Mutating an antibody against DsrE

Our target is the sulfur reduction protein DsrE from a Nitrospirota bacterium: MSLERQKKLVILQTSGLDTPFRLPSPFFIATAAAAMEMEAIMVFTAKGCGILKKGEAAKVLIKKGGKSIAYFLNLALDAGVKFYYCQPGLELMDMSADELIKEVDGVIGAAAFVDMVQEADIVLTF

We start from this antibody Fv, with every chain numbered sequentially: VH: EVQLVESGGGLVQPGGSLRLSCAASGFDLDDYSTHWVRQAPGKGLEWVASILPDFDFKYYADSVKGRFTISADTSKNTAYLQMNSLRAEDTAVYYCARKDIARGLAYWGQGTLVTVSS VL: DIQMTQSPSSLSASVGDRVTITCRASQSNVKNLAWYQQKPGKAPKLLIYSADDLQSGVPSRFSGSRSGTDFTLTISSLQPEDFATYYCQQSRFFRVTFGQGTKVEIK

Predicted starting complex, target first:
């Protein structure tokens, strides 16, 4: 009898709040992976880092009368999705780490990211 | 005003069935997860089941899996708990509650009593 | 598989006392922890969410804190209306686990 190891999904999130139609899918996919008992991780860089700025996702709707980006972000957090950012991405956005939501799990550098995805079963970029 | 009202409790024999309803008002049931939480007399809180209708996510406690079914009728803004193969240990007050995303169970109904006795 | 170990199961205190209740999570990945107050014959009332965020309308004498997998509810100066049973709760995705409860009684 073989034991299955926990599978891992990693999303590299590069797009941000300026393209709201792009954002539900990565959060929803990460949430679904967590619901399937996978380890689900989102790594935010470039404009994606702006999604993690305190209060900003709540101000952005997918469309008029629709859900905010915060709904999907918080659904992923409730599911146990892990959030990391890269420092160069914050710098590109003229942000500092203290502007980020408290639920961020940490910072990740390029070498650590490559190690992470080498061990991942699914890797997606948005 | 956000409100949740449970109904459908009563006395039932072991092996019997009941359907509980949780009528929601003041918000759209689709936008939140709805939870059933029960409390046996003199005991603590026990989570039973949850549904997020917008994504068709349903979860059950191990103690009720296979016997209870959670569902929602969004046209009536009502969640349901179908309880089959009832046992004496299912005797409890059953609450429905709305969980605000990234927060706790902020809104609760008054509860409905289910008694399973021969 | 998250289990919540709540302690103590009961305590006796006087009005004005500082009261501390602890929950320990079995896993380090618990981010959402909530605290509830329940009085006899009533539904639970949310006090604290996300470990340390105070729910609207809850007096400031209630506070929450976290150290790793240890979560604490503190009542800085117990009032007569605070004699109740307290529960911690966490969710992993849409599954919920409650602690066993702590009954706070008049000394």
């Amino acid at each position: 009898m073989s034991l299955e190891r926990q599978k891992k999904l990693v999303i590299l999130q590069t797009s941000g709040l300026d393209t709201p139609f792009r954002l539900p899918s990565p959060f929803f996919i990460a949430t679904a992976a967590a619901a399937m008992e996978m380890e689900a991780i989102m790594v935010f860089t470039a404009k994606g880092c702006g999604i993690l700025k305190k209060g900003e996702a709540a101000k952005v709707l997918i469309k008029k009368g629709g859900k905010s980006i915060a709904y999907f972000l918080n659904l992923a957090l409730d599911a146990g999705v892990k959030f990391y950012y890269c420092q160069p991405g914050l710098e590109l956005m003229d942000m500092s780490a203290d502007e980020l939501i408290k639920e961020v799990d940490g910072v990740i550098g390029a070498a650590a990211f490559v190690d992470m995805v080498q061990e991942a079963d699914i890797v997606l970029t948005f | 005003e956000v409100q949740l009202v449970e109904s459908g409790g009563g006395l039932v024999q072991p092996g019997g069935s009941l359907r509980l309803s949780c009528a929601a008002s003041g918000f759209d049931l689709d936008d939140y997860s709805t939870h059933w939480v029960r409390q046996a007399p003199g005991k603590g809180l026990e989570w039973v089941a949850s549904i997020l209708p917008d994504f068709d996510f349903k979860y059950y406690a191990d103690s009720v899996k296979g016997r209870f079914t959670i569902s929602a009728d969004t046209s009536k803004n009502t969640a349901y708990l179908q309880m089959n193969s009832l046992r004496a240990e299912d005797t409890a007050v059953y609450y429905c509650a709305r969980k605000d995303i990234a927060r706790g169970l902020a809104y609760w109904g008054q509860g409905t009593l289910v008694t399973v006795s021969s | 598989d998250i289990q919540m170990t709540q302690s103590p199961s009961s305590l006796s205190a006087s009005v004005g006392d500082r009261v501390t209740i602890t929950c320990r999570a079995s896993q380090s990945n618990v981010k959402n922890l909530a605290w509830y107050q329940q009085k006899p014959g009533k539904a639970p009332k949310l006090l604290i969410y996300s470990a340390d965020d105070l729910q609207s309308g809850v007096p400031s004498r209630f506070s929450g804190s976290r150290s790793g997998t240890d979560f604490t509810l503190t009542i800085s100066s117990l009032q007569p209306e605070d004699f109740a049973t307290y529960y911690c709760q966490q969710s992993r995705f849409f599954r919920v686990t409650f602690g066993q409860g702590t009954k706070v009684e008049i000394k």

Every structure and effect here is a computed prediction, unconfirmed by experiment.

1. We begin with heavy-chain I101F in CDR-H3, where isoleucine rests against target Y71, N74 and L75. This mutant is predicted to bind more tightly and becomes our reference. Phenylalanine keeps those neighbors and reaches target D78, although heavy-chain A102 loses its contacts. The larger ring probably covers this helical surface better.

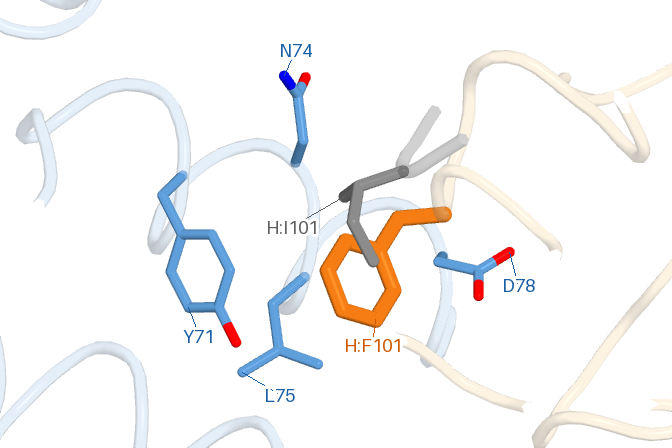
Heavy-chain I101F beside target Y71, N74, L75 and D78, with the old side chain gray, the new one orange and target residues blue. Each close-up shows one of several predicted models, with close polar atoms joined by dashes; the text follows the consensus of the predictions, so the two can differ.

2. Now take heavy-chain F55Y and Y59V in CDR-H2, with light-chain N32L in CDR-L1. F55 touches target F28, T31, A32 and L75, while Y59 and N32 hydrogen-bond to the backbone of target A35 and L77, respectively. The predicted outcome is essentially no change, so the reference stays. Y55 adds a hydrogen bond to target F28's backbone, V59 loses contact, and L32 leans on target L77. Gains and losses may cancel.

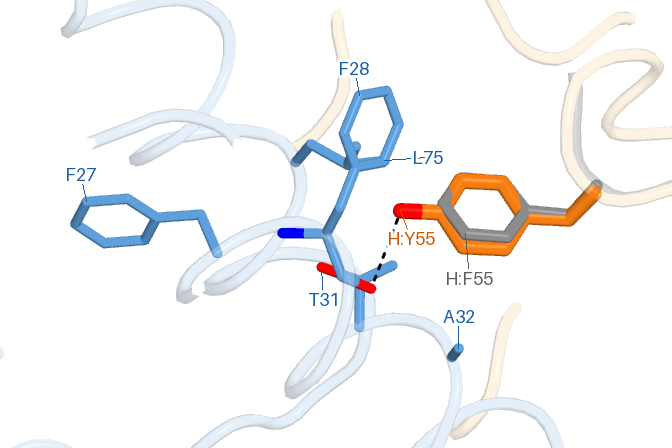
Heavy-chain F55Y with target F27, F28, T31, A32 and L75.

3. Heavy-chain L52N changes a CDR-H2 leucine that grazes target L75. Set against the reference, this mutant is a weaker predicted binder, and we drop it. Asparagine only brushes target Y71 and L75, so the contacts offer little explanation.

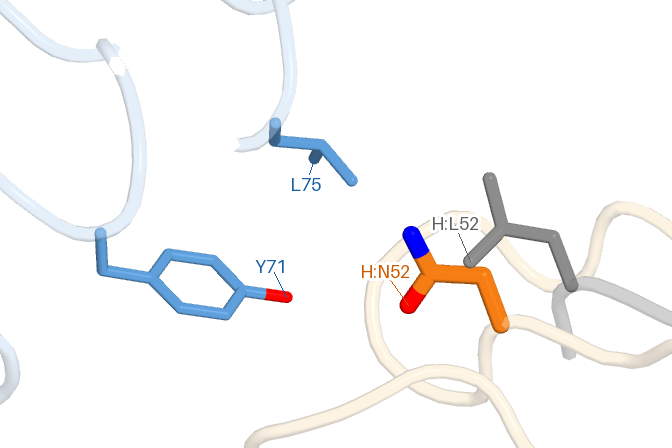
Heavy-chain L52N near target Y71 and L75.

4. Light-chain R95Q replaces a CDR-L3 arginine that forms a salt bridge with target E37. With this mutation, the target is expected to find the antibody a looser partner, so we keep arginine. Neutral glutamine makes no lasting contact, and the missing charge pair is the likely cost.

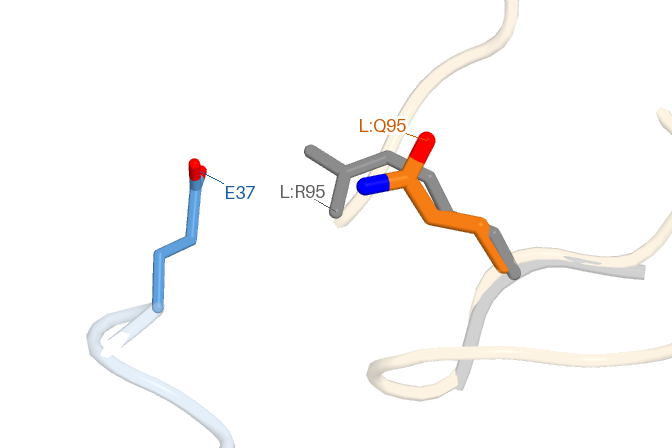
Light-chain R95Q near target E37.

5. Heavy-chain Y59K returns to the tyrosine bonded to target A35's backbone. The mutant is predicted to keep roughly the reference's affinity and is not adopted. Lysine preserves the bond and pairs with target E37, but light-chain R92 now sits near target K82, a repulsion that may offset the gain.

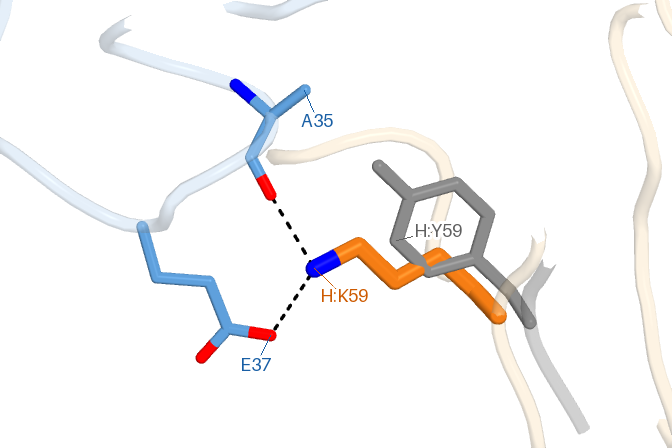
Heavy-chain Y59K with target A35 and E37.

6. Next come heavy-chain D100G in CDR-H3, light-chain V30I in CDR-L1 and light-chain R92M in CDR-L3. None of the old residues holds steady contact with the target. The model estimates that the trio boosts binding, and it becomes the reference. G100 and M92 skim target D78, while I30 stays clear. Heavy-chain A102 and light-chain F93 gain backbone hydrogen bonds to D78, though light-chain R95 loses its salt bridge. The loops may settle better around D78, but we cannot credit any one mutation.

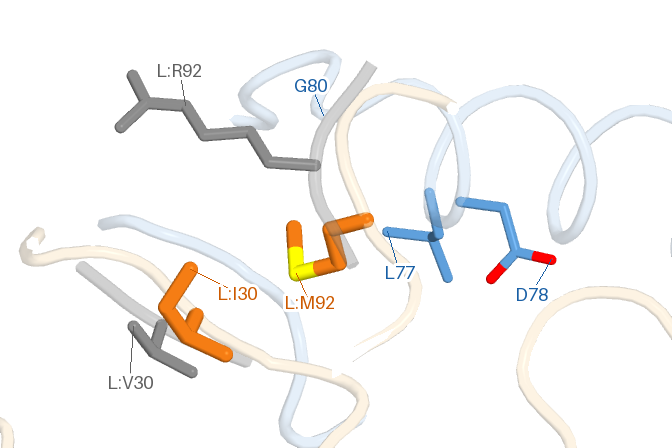
Light-chain R92M and V30I with target L77, D78 and G80.

7. Here we combine heavy-chain D30T in CDR-H1 with light-chain D52E and D53L in CDR-L2. D30 grazes target Y71, and both light-chain aspartates form salt bridges with target K102. The mutant is predicted to bind much less tightly and is discarded. T30 hydrogen-bonds to target K67, but E52 loses contact and L53 merely lies against K102. Losing the salt bridges probably dominates, even though glutamate retains the charge.

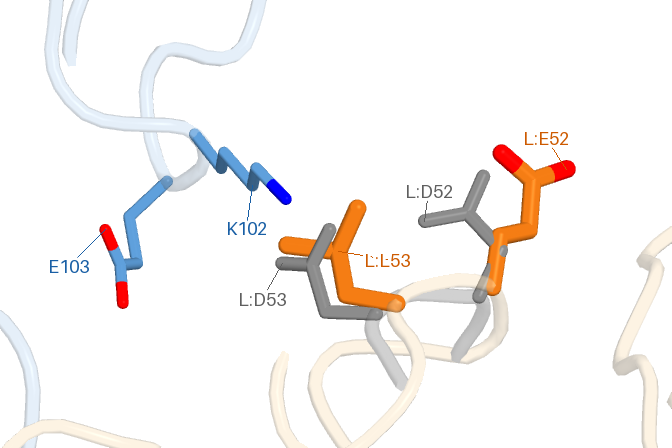
Light-chain D53L and D52E near target K102 and E103, with the old binder laid onto the new pose.

8. We now join heavy-chain L29F in CDR-H1 with heavy-chain L52N and light-chain R95Q. L52 brushes target L75; L29 and, by now, R95 have no steady partner. The predicted outcome is an improvement, giving a new reference. The new residues make scarcely any contact, while heavy-chain D30's backbone gains a hydrogen bond to target K67 and heavy-chain F55 leaves target F28 and L75. Contacts do not readily explain the gain. L52N and R95Q each hurt alone earlier, so context seems to matter: R95 no longer has a salt bridge to lose.

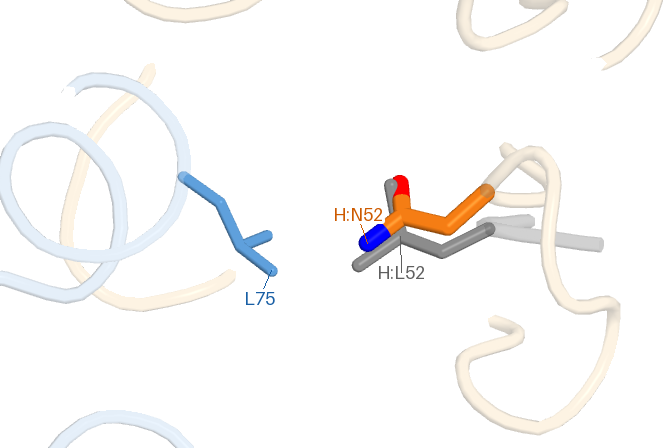
Heavy-chain L52N near target L75.

9. Light-chain K31E reverses a charge in CDR-L1. The lysine lies against target E103, hydrogen-bonds to its backbone and forms a salt bridge with target D105. This mutant is a far weaker predicted binder than the reference, which stands. Glutamate still touches E103 but loses both bonds and sits near D105. This acidic loop evidently favors a positive partner.

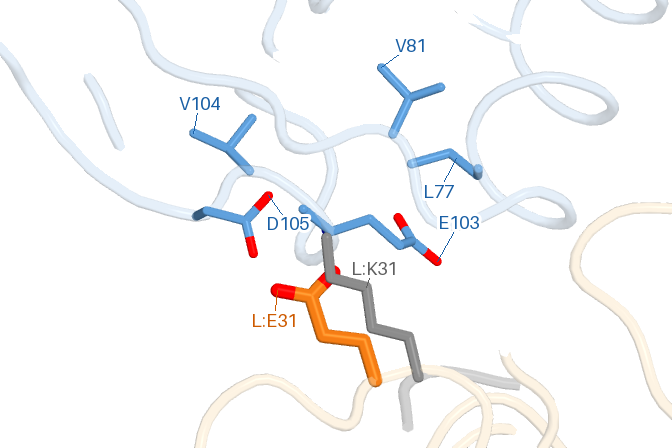
Light-chain K31E with target L77, V81, E103, V104 and D105.

10. Consider heavy-chain F101R and A102P with light-chain D52P. F101 covers target Y71, N74 and L75, A102 touches target N74 and bonds through its backbone to target D78, and D52 pairs with target K102. The target is expected to find this a far looser partner, and we drop it. The model cannot place it reliably, so we have no new contacts to read. Plausibly, arginine suits the ring's site poorly, while the prolines constrain their loops and remove a backbone donor and a charge.

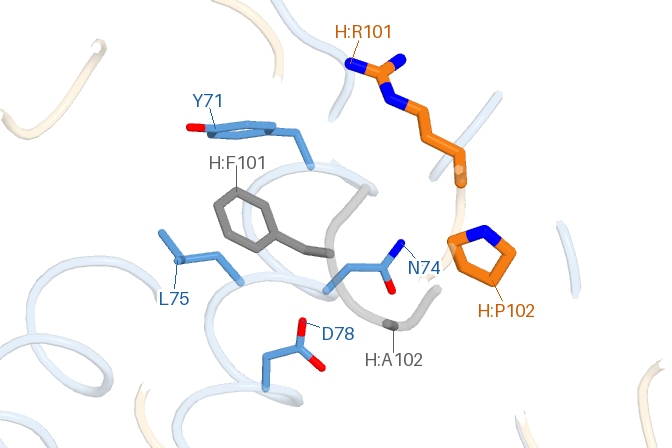
Heavy-chain F101R and A102P near target Y71, N74, L75 and D78, with the mutant laid onto the earlier design's pose.

11. Heavy-chain D54E in CDR-H2 comes with light-chain M92R and F94M in CDR-L3. D54 grazes target F28, M92 rests on target D78, and F94 nestles among target T31, A34, A35 and A79. The mutant is predicted to lose much of its affinity and is set aside. The antibody shifts: E54 hydrogen-bonds to target Y71, R92 only skims D78, and M94 loses contact. The missing ring is a suspect, though this mutant cannot isolate it.

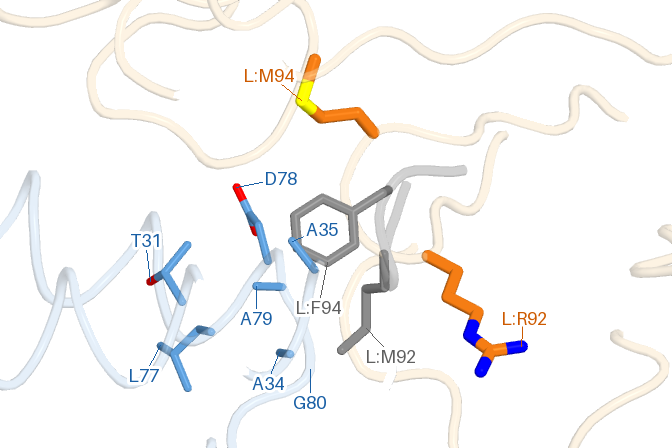
Light-chain F94M and M92R with target T31, A34, A35, L77, D78, A79 and G80.

12. Take heavy-chain D30S and D54W with light-chain F94V. D30's backbone bonds to target K67, D54 brushes target F28, and F94 occupies its alanine-rich patch. The model estimates sharply diminished binding, so the reference stays. W54 gains contact with target F28 and Y71, but S30 loses the K67 bond and V94 just reaches target A35 and E37. Valine is probably too small to replace the ring.

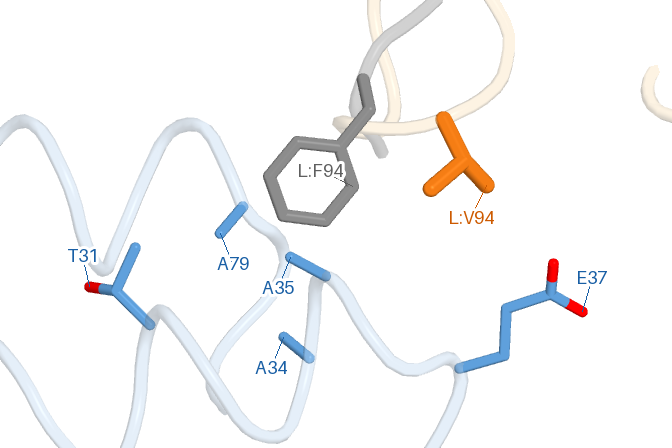
Light-chain F94V with target T31, A34, A35, E37 and A79.

13. Heavy-chain G100N joins light-chain N32G and M92N. All three old residues meet target D78: G100 lightly, N32 through a hydrogen bond and M92 by packing. The mutant is predicted to bind far less tightly and is not kept. N100 and G32 make no steady contact, N92 only grazes D78, and heavy-chain A102 loses its bond there. The network around D78 seems to unravel.

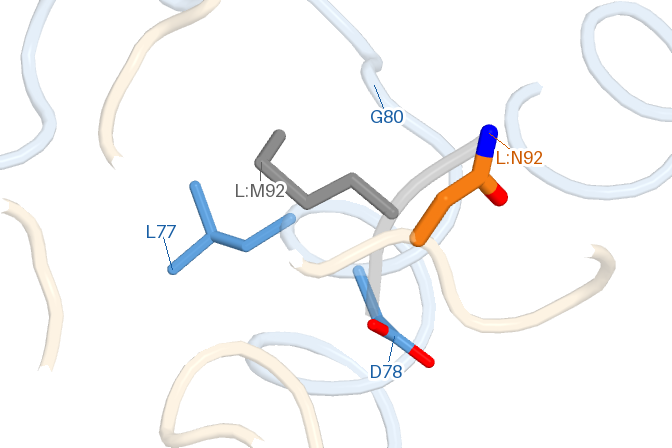
Light-chain M92N with target L77, D78 and G80.

14. Now we make heavy-chain R103M in CDR-H3, light-chain N32V, and light-chain S50A in CDR-L2. R103 brushes target N74, N32 bonds to target D78, and S50 hydrogen-bonds to target K102 and E103. The predicted outcome is a large loss, leaving the reference unchanged. M103 and V32 lose contact, and A50 keeps only its backbone bond to K102. These nonpolar side chains cannot supply the lost hydrogen bonds, which likely explains the drop.

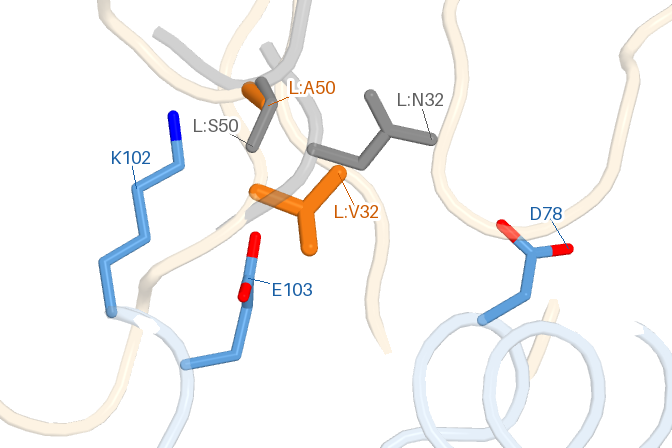
Light-chain S50A and N32V with target D78, K102 and E103.

15. Light-chain F94M on its own replaces the ring touching target T31, A34, A35 and A79. Against the reference, this is a much weaker predicted binder, and we retain phenylalanine. Methionine finds no stable contact, the antibody shifts, and light-chain S50 loses hydrogen bonds to target K102 and E103. This mutation alone suffices for a large loss, suggesting that a flexible hydrophobic chain cannot anchor the antibody as the ring does.

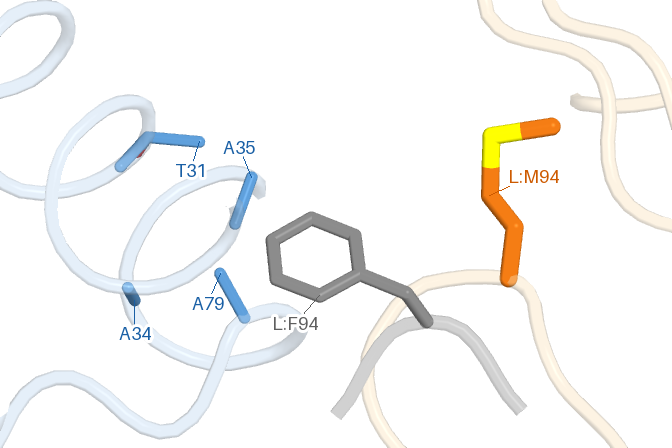
Light-chain F94M with target T31, A34, A35 and A79.

16. Heavy-chain K99Q and A102G in CDR-H3 accompany light-chain F94M. K99 forms a salt bridge with target D78, A102 meets target N74 and D78, and F94 sits on its usual patch. The target is expected to find this mutant a much looser partner, so it is dropped. The pose moves, Q99 makes only a hydrogen bond to D78, G102 loses contact and M94 skims D78. Since F94M alone is so costly, we cannot judge the other mutations.

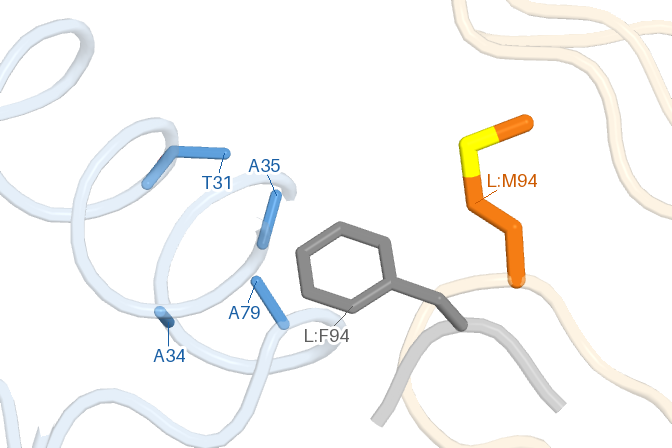
Light-chain F94M, from the combined mutant, with target T31, A34, A35 and A79.

Our best design is therefore mutant 8, carrying heavy-chain L29F, L52N, D100G and I101F with light-chain V30I, R92M and R95Q. It is predicted to bind far better than the start, with a confidently modelled interface: VH: EVQLVESGGGLVQPGGSLRLSCAASGFDFDDYSTHWVRQAPGKGLEWVASINPDFDFKYYADSVKGRFTISADTSKNTAYLQMNSLRAEDTAVYYCARKGFARGLAYWGQGTLVTVSS VL: DIQMTQSPSSLSASVGDRVTITCRASQSNIKNLAWYQQKPGKAPKLLIYSADDLQSGVPSRFSGSRSGTDFTLTISSLQPEDFATYYCQQSMFFQVTFGQGTKVEIK

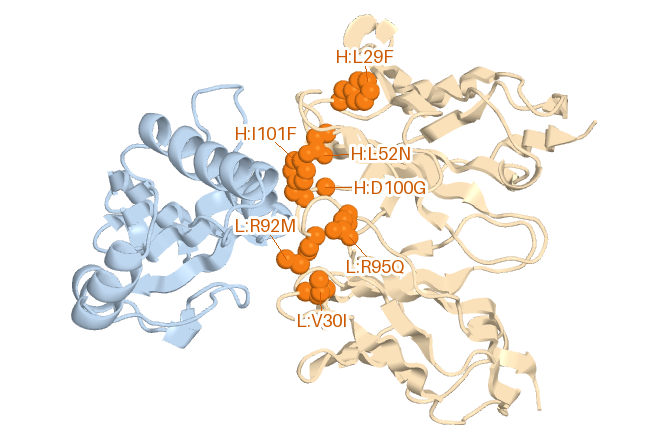
The final complex, target pale blue and antibody pale orange, with side chains that differ from the start as orange spheres.

So what does this target want? The predictions favor phenylalanine at heavy-chain 101, over target Y71, N74 and L75, and at light-chain 94, against target T31, A34, A35 and A79. They favor complementary charges, most clearly light-chain K31 facing target D105. On evidence from combined mutations, they also favor light-chain D52 and D53 facing target K102, with light-chain S50 hydrogen-bonding nearby. Around target D78, the best design holds heavy-chain K99's positive charge, light-chain N32's amide, light-chain M92's packing, and backbone bonds from heavy-chain A102 and light-chain F93.

The predictions argue against an acid at light-chain 31, methionine or probably valine at light-chain 94 and, less certainly, prolines in the contact loops or stripping away the polar partners of target D78 and K102. New contacts in CDR-H2 bring no clear predicted gain, and they do not make up for losing an aromatic anchor.